The target is a polymerase beta nucleotidyltransferase domain-containing protein from Pseudomonadota: MNKEIIMKRVQNRLPDLLALYAFGSRIQGHASAESDLDLAILVPGYADPLLMFDLTGELADDAGCAVDLLDLRAASTVMQYQIITTGERWWQKDGQAALYEVAILSEKTALDEARNALIDDIQHRGSVYGR

The starting design is a 94-residue minibinder: SEYRRAFHEFVRELIKGSVEYLVEEKGFSEDEAERRLLYLQQSDNFKEILEIIREFFEEGGSKEALVKALVAILKIEEPSEREFFRLLRSARNQ

Structure prediction before any mutation:
């Protein structure tokens, strides 16, 4: 797998690319040669679904393995969090990706606080202190 | 190959038709239609969805029926896996 070829393909198809992330088993050190290549992109707004469909196929040809290509903005908060905290930022244009990452962290913190409050309420149902 | 290219174009037309239908017929903004389609495309179920689409393509099935099934799925913000496959199989039988 050639990272430079992948980077060139992504940048050619997405000229407004703000960042490219790699994540999943290949980054976490659990990959084999048959493992998927997990990639996420950040652009202003949402990427064109037709372009993302085409690009996924092109990247699979370049990489010689299956590719999962995600639009980071369209991913769930949990997935966004996993990508930015456990993945690698292969490329970034400027500081915009870092600003978006801060927004993701804020959303994940709020989500965790809401979930924890619900779990505490369930576990302590009927208690004055189990709110 | 001729087959791979023909199937690729079939899927592209389904994606395009689904976005157009959501915007023109169901009142979605283009951004929201794109977001929902991206969410579907990057879901764990998409590989299985593509195999059902491939079967439909090989049988010469109606593109219009498949677009309607995809639109029904896309109107559900986060559909269950069961709803995905039920709607797609229903379109195949039409």
């Amino acid at each position: 797998m050639n990272k430079e070829i992948i980077m060139k393909r992504v940048q050619n198809r997405l000229p407004d690319l703000l960042a490219l992330y790699a994540f999943g088993s290949r980054i976490q050190g659990h990959a084999s040669a048959e493992s998927d290549l997990d990639l996420a992109i950040l652009v202003p707004g949402y990427a064109d679904p037709l372009l993302m469909f085409d690009l996924t196929g092109e990247l699979a040809d370049d990489a010689g393995c299956a590719v999962d290509l995600l639009d980071l903005r369209a991913a769930s908060t949990v997935m966004q969090y996993q990508i930015i905290t456990t993945g690698e930022r292969w490329w970034q244009k400027d500081g915009q990706a870092a600003l978006y990452e801060v927004a993701i962290l804020s959303e994940k913190t709020a989500l965790d606080e809401a979930r924890n409050a619900l779990i505490d309420d369930i576990q302590h149902r009927g208690s004055v202190y189990g709110r | 190959s001729e087959y791979r290219r023909a199937f690729h174009e079939f899927v592209r037309e389904l994606i395009k038709g689904s976005v157009e239908y959501l915007v023109e017929e169901k009142g979605f903004s283009e951004d929201e239609a794109e977001r929902r389609l991206l969410y579907l495309q990057q879901s764990d179920n998409f590989k299985e969805i593509l195999e059902i689409i491939r079967e439909f393509f090989e049988e010469g099935g109606s593109k219009e029926a498949l677009v309607k099934a995809l639109v029904a799925i896309l109107k559900i913000e986060e559909p269950s896996e069961r709803e995905f496959f039920r709607l797609l199989r229903s379109a195949r039988n039409q």

The site on the target combines helical residues (Pro49, Leu50, Met52, Phe53, Asp54 and Ala74), a stretch of strand (Leu69 to Asp71) and loop residues (Asp36, Tyr46 to Asp48 and Ala75). The binder meets it mainly through helices 1 and 2. All structures and binding effects described here are computed, not measured.

Q: Round 1 tries R35K in binder helix 2. What follows from exchanging one positive side chain for another?

A: Predicted binding stays about the same. Lysine rests against the target's Tyr46 just as arginine does, so either seems adequate here. The starting design remains the running best.

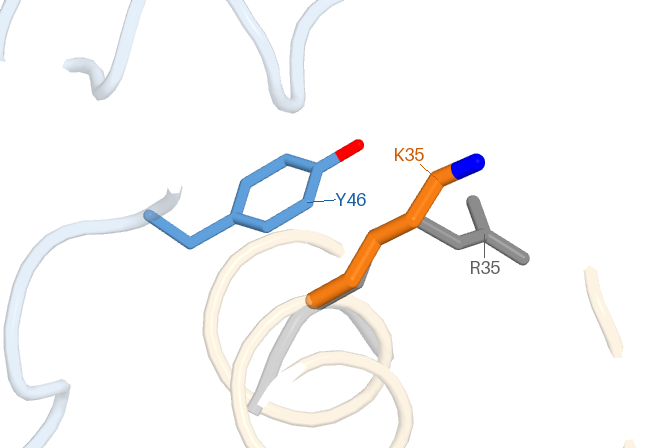
R35K beside Tyr46, with the old side chain in gray, the new one in orange and the target's residues in blue. Dashes in these pictures mark polar contacts in a single prediction; some don't hold up in repeat predictions, and the text doesn't count them.

Q: How does Q41V, also in helix 2, fare?

A: It is expected to hurt badly and is dropped. The binder's Gln41 touches the target's Pro49 and hydrogen-bonds to its backbone. With valine, no reliable bound arrangement emerges, perhaps because a short, branched side chain cannot span the gap.

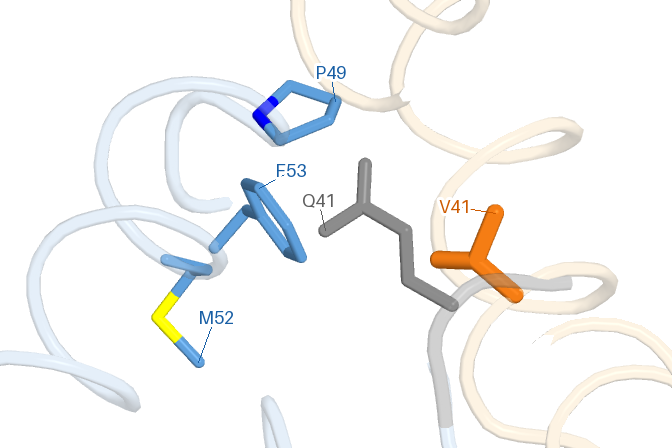
Q41V near the target's Pro49, Met52 and Phe53.

Q: What does V11F do in helix 1?

A: This change should hurt greatly, so Val11 stays. Valine sits against the target's Phe53, whereas the variant cannot be placed on the target with confidence. A bulky ring may not fit where the small side chain does.

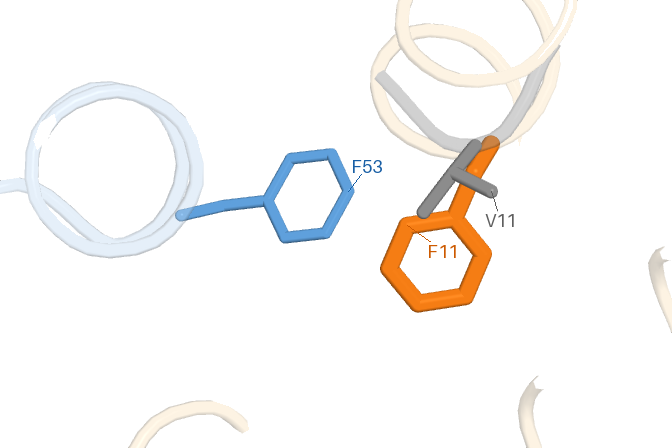
V11F, laid onto the earlier design's pose, beside the target's Phe53.

Q: Round 4 puts L38M into helix 2. What is the effect?

A: Methionine is expected to hurt severely and is not kept. The binder's Leu38 nestles among the target's Tyr46, Pro49, Met52, Asp71 and Ala74, while the variant's position on the target is uncertain. Both side chains are hydrophobic, so leucine's branched shape probably matters.

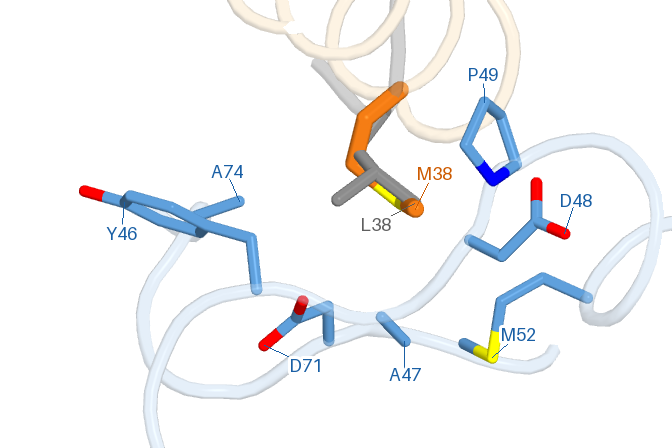
L38M among the target's Tyr46, Pro49, Met52, Asp71 and Ala74.

Q: And L38G, at the same position?

A: It too is predicted to hurt badly, and Leu38 stays. Glycine removes the side chain that makes those contacts, and no convincing complex forms in the model. It likely leaves a hollow and may also loosen the helix.

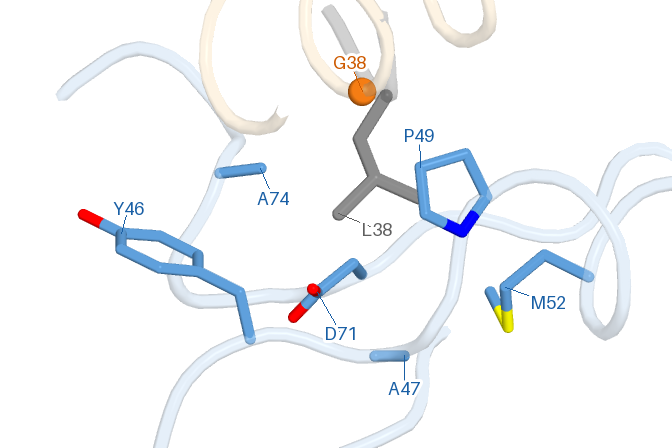
L38G with the target's Tyr46, Pro49, Met52, Asp71 and Ala74.

Q: E34R reverses a charge in helix 2. How does the design respond?

A: The change is expected to help greatly and gives a new running best. The binder's Glu34 touches the target's Pro49 but puts a negative charge near its Asp48. Arg34 removes that likely repulsion, lies along the target from Tyr46 to Pro49, and hydrogen-bonds to the Tyr46 backbone.

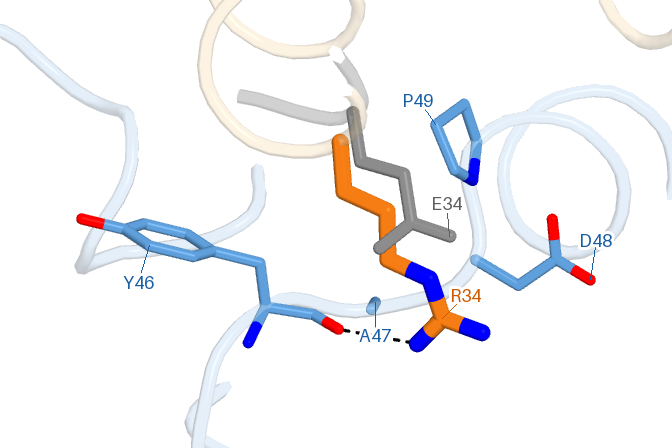
E34R alongside the target's Tyr46, Ala47, Asp48 and Pro49.

Q: What happens when R34N makes that position neutral?

A: Little difference is predicted, and Arg34 is retained. Asn34 touches only the target's Pro49, giving up the hydrogen bond and the other contacts. This suggests that the previous gain comes mostly from removing the negative charge.

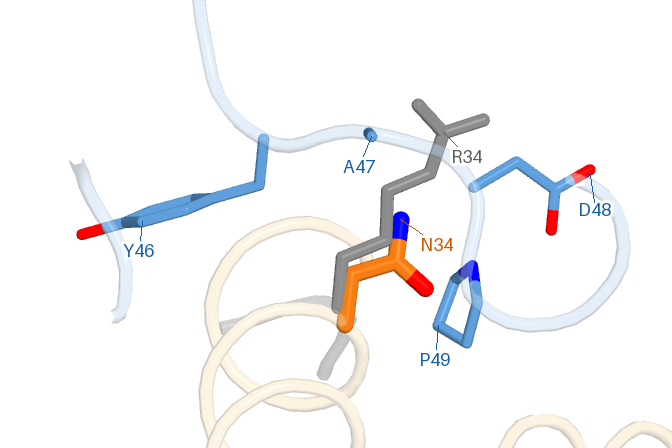
R34N alongside the target's Tyr46, Ala47, Asp48 and Pro49.

Q: Round 8 makes F84M in helix 5. What comes of it?

A: It is expected to help, and Met84 joins Arg34 in the running best. Neither phenylalanine nor methionine has a lasting contact with the target here, so the contacts do not explain the gain.

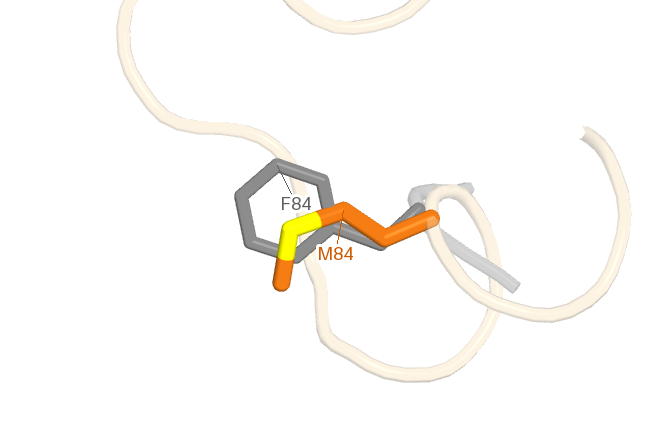
F84M, with no target residue near enough to draw.

Q: How does L66I in helix 4 compare?

A: Modelled binding is essentially unchanged, so Leu66 stays. The two side chains are similarly hydrophobic, and neither consistently reaches the target.

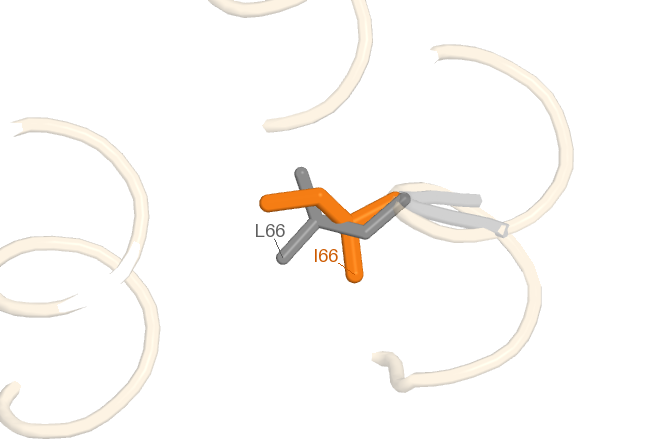
L66I, with no target residue in drawing range.

Q: Round 10 combines H8V/R12Y/R35F across helices 1 and 2. What is the result?

A: Together they are expected to hurt a great deal, and none is kept. Val8 loses histidine's hydrogen bond to the target's Asp54 and only grazes its Phe53. Tyr12 still meets the target's Leu50 but gives up arginine's contact with Phe53 and salt bridge to Asp54. Phe35 adds the target's Ala74 to its Tyr46 contact. Elsewhere, binder Asp31 reaches target Tyr46, while binder Ile15 loses a contact with target Pro49. Leaving Asp54 without these polar partners is a plausible cause, though no change is tested alone.

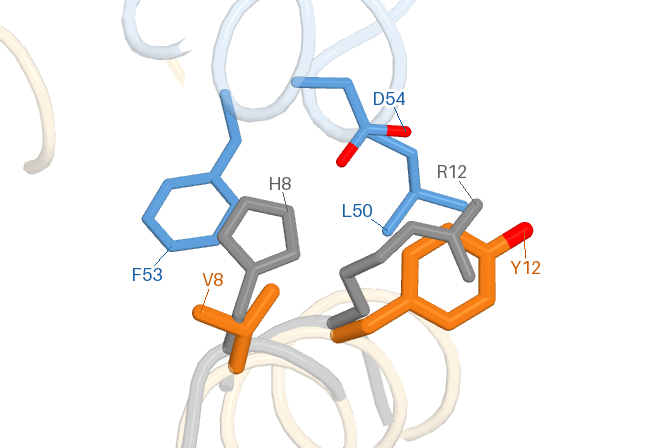
R12Y and H8V facing the target's Leu50, Phe53 and Asp54.

Q: What about H8R/L40I/Q42E, in the same two helices?

A: The set is predicted to hurt sharply and is discarded. Arg8 stays against the target's Phe53 without bonding to Asp54, and the binder's Arg12 also loses its packing against Asp54. Position 40 has no stable target contact before or after. Glu42 preserves glutamine's contact with target Leu70 and hydrogen bond to the Asp71 backbone, adding packing against Asp71 and a bond to the Ala75 backbone. However, it brings negative charge near an aspartate. Either that or the weaker hold on Asp54 could be responsible.

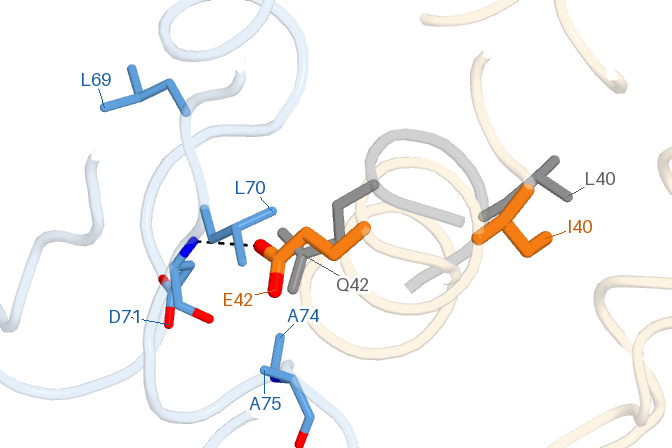
Q42E and L40I with the target's Leu69 to Asp71, Ala74 and Ala75.

Q: Round 12 tries Q42K by itself. How does lysine fare?

A: It should hurt substantially, so Gln42 remains. Lys42 still lies against the target's Leu70 but loses the hydrogen bond to the Asp71 backbone. The binder's Leu38 gains a contact with target Ala47, apparently too little to compensate. Glutamine's neutral amide seems better suited to this strand.

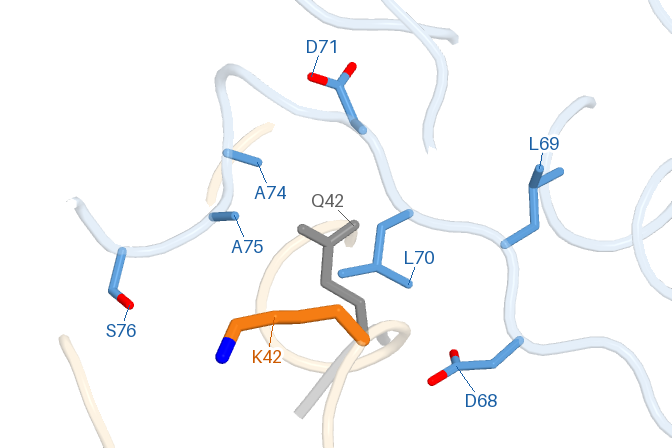
Q42K near target residues including Leu70 and Asp71.

Q: K16I/Y39L/Q41R alters helices 1 and 2. What is the outcome?

A: This combination is expected to hurt heavily and is set aside. Ile16 touches the target's Leu50 as lysine does. Leu39 brushes only target Ala74, where tyrosine also brushes Ser76. Arg41 trades glutamine's hold on target Pro49 for a salt bridge with Asp68, and binder Leu38 loses touch with target Met52. Disturbed packing around Pro49 and Met52 may outweigh the new bridge, but the three effects cannot be separated.

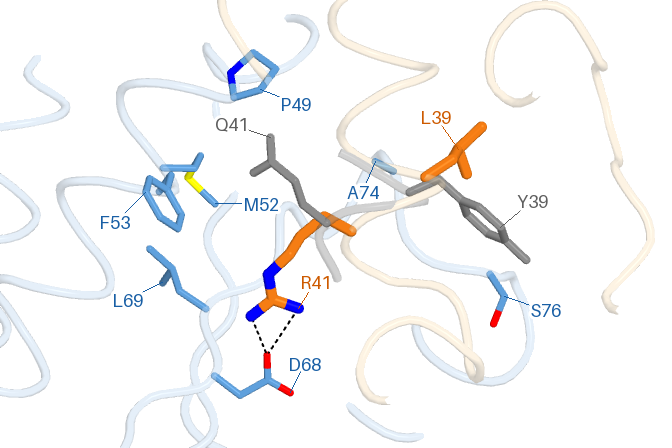
Q41R and Y39L with target residues including Pro49, Met52, Asp68 and Ala74.

Q: What does the larger ring of Y39W do in helix 2?

A: It is expected neither to help nor to hurt, and is not adopted. Tyrosine only skims the target's Ala74 and Ser76, and tryptophan only Ala74, so the added bulk seems to go unused.

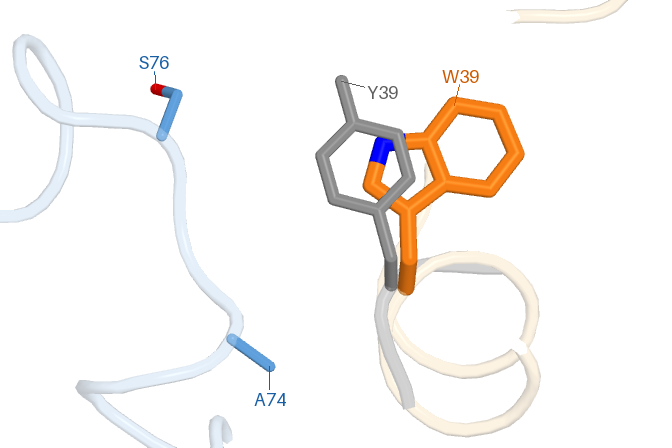
Y39W beside the target's Ala74 and Ser76.

Q: Round 15 makes Q41S/Q42E/R54K in helices 2 and 3. How does it compare?

A: These changes are predicted to hurt badly, leaving the running best as it is. The variant has no dependable bound structure from which to read contacts. It replaces both glutamines that bond to the target's backbone, at Pro49 and Asp71. The binder's Arg54 makes no regular target contact, so the glutamine changes are the likelier cause, though neither is isolated.

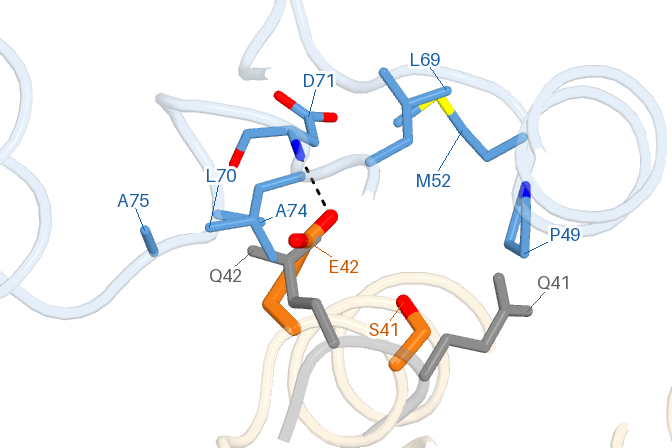
Q42E and Q41S with target residues including Pro49, Leu70 and Asp71.

Q: K26E/Y39E/G61I spans helix 1, helix 2 and a loop. What is its effect?

A: The trio is expected to help, and all three enter the running best. Glu39 settles against the target's Ala74, which tyrosine scarcely reaches. Binder positions 26 and 61 have no persistent target contact in either form. The closer fit may contribute, but the gain belongs to the set as a whole.

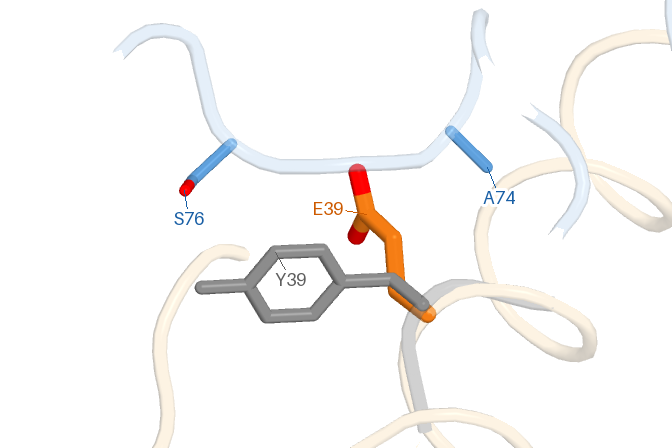
Y39E beside the target's Ala74 and Ser76.

Q: How does Q41M in helix 2 fare?

A: Predicted binding holds about level, and Gln41 stays. Met41 loses the backbone hydrogen bond but keeps contact with the target's Pro49 and adds Phe53. Set beside valine, this suggests that a long side chain lying against Pro49 matters more than the bond itself, or that extra packing can replace it.

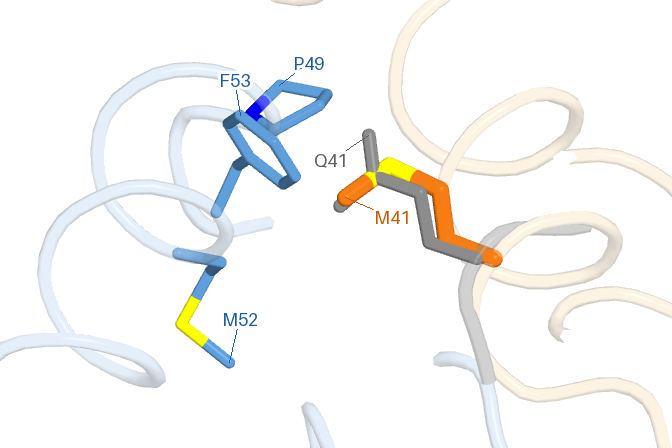
Q41M near the target's Pro49, Met52 and Phe53.

The best design overall carries K26E/E34R/Y39E/G61I/F84M and is predicted to bind far better than the start, with a confidently modelled interface: SEYRRAFHEFVRELIKGSVEYLVEEEGFSEDEARRRLLELQQSDNFKEILEIIREFFEEGISKEALVKALVAILKIEEPSEREMFRLLRSARNQ

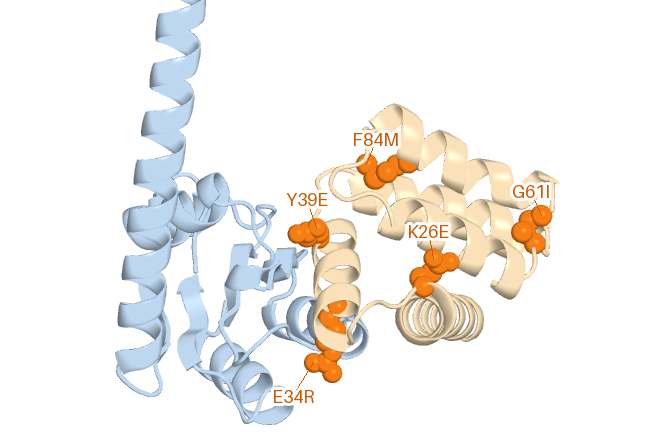
The whole final complex, with the target in pale blue, the binder in pale orange and side chains that differ from the start as orange spheres.

For this target, the predictions favor close hydrophobic packing bordered by matched polar groups. On binder helix 1, a small Val11 meets the target's Phe53, and Ile15 covers its Pro49, Leu50 and Phe53. His8 and Arg12 supply polar partners for target Asp54, although both are changed only in combinations. On helix 2, the predictions favor leucine at 38, a neutral or positive residue at 34, glutamine or methionine at 41, and glutamine at 42. Position 35 accepts arginine or lysine against target Tyr46. The binder's Leu37 against target Pro49 and its Lys47 salt bridge to target Asp36 persist but are untested. Met84 and the Glu26/Glu39/Ile61 set are also favored, for less clear reasons.

The predictions argue against a negative charge beside the target's Asp48 and against stripping its Asp54 of partners. On the binder, they disfavor a bulky ring at 11, methionine or glycine at 38, a short branched side chain at 41 and lysine at 42.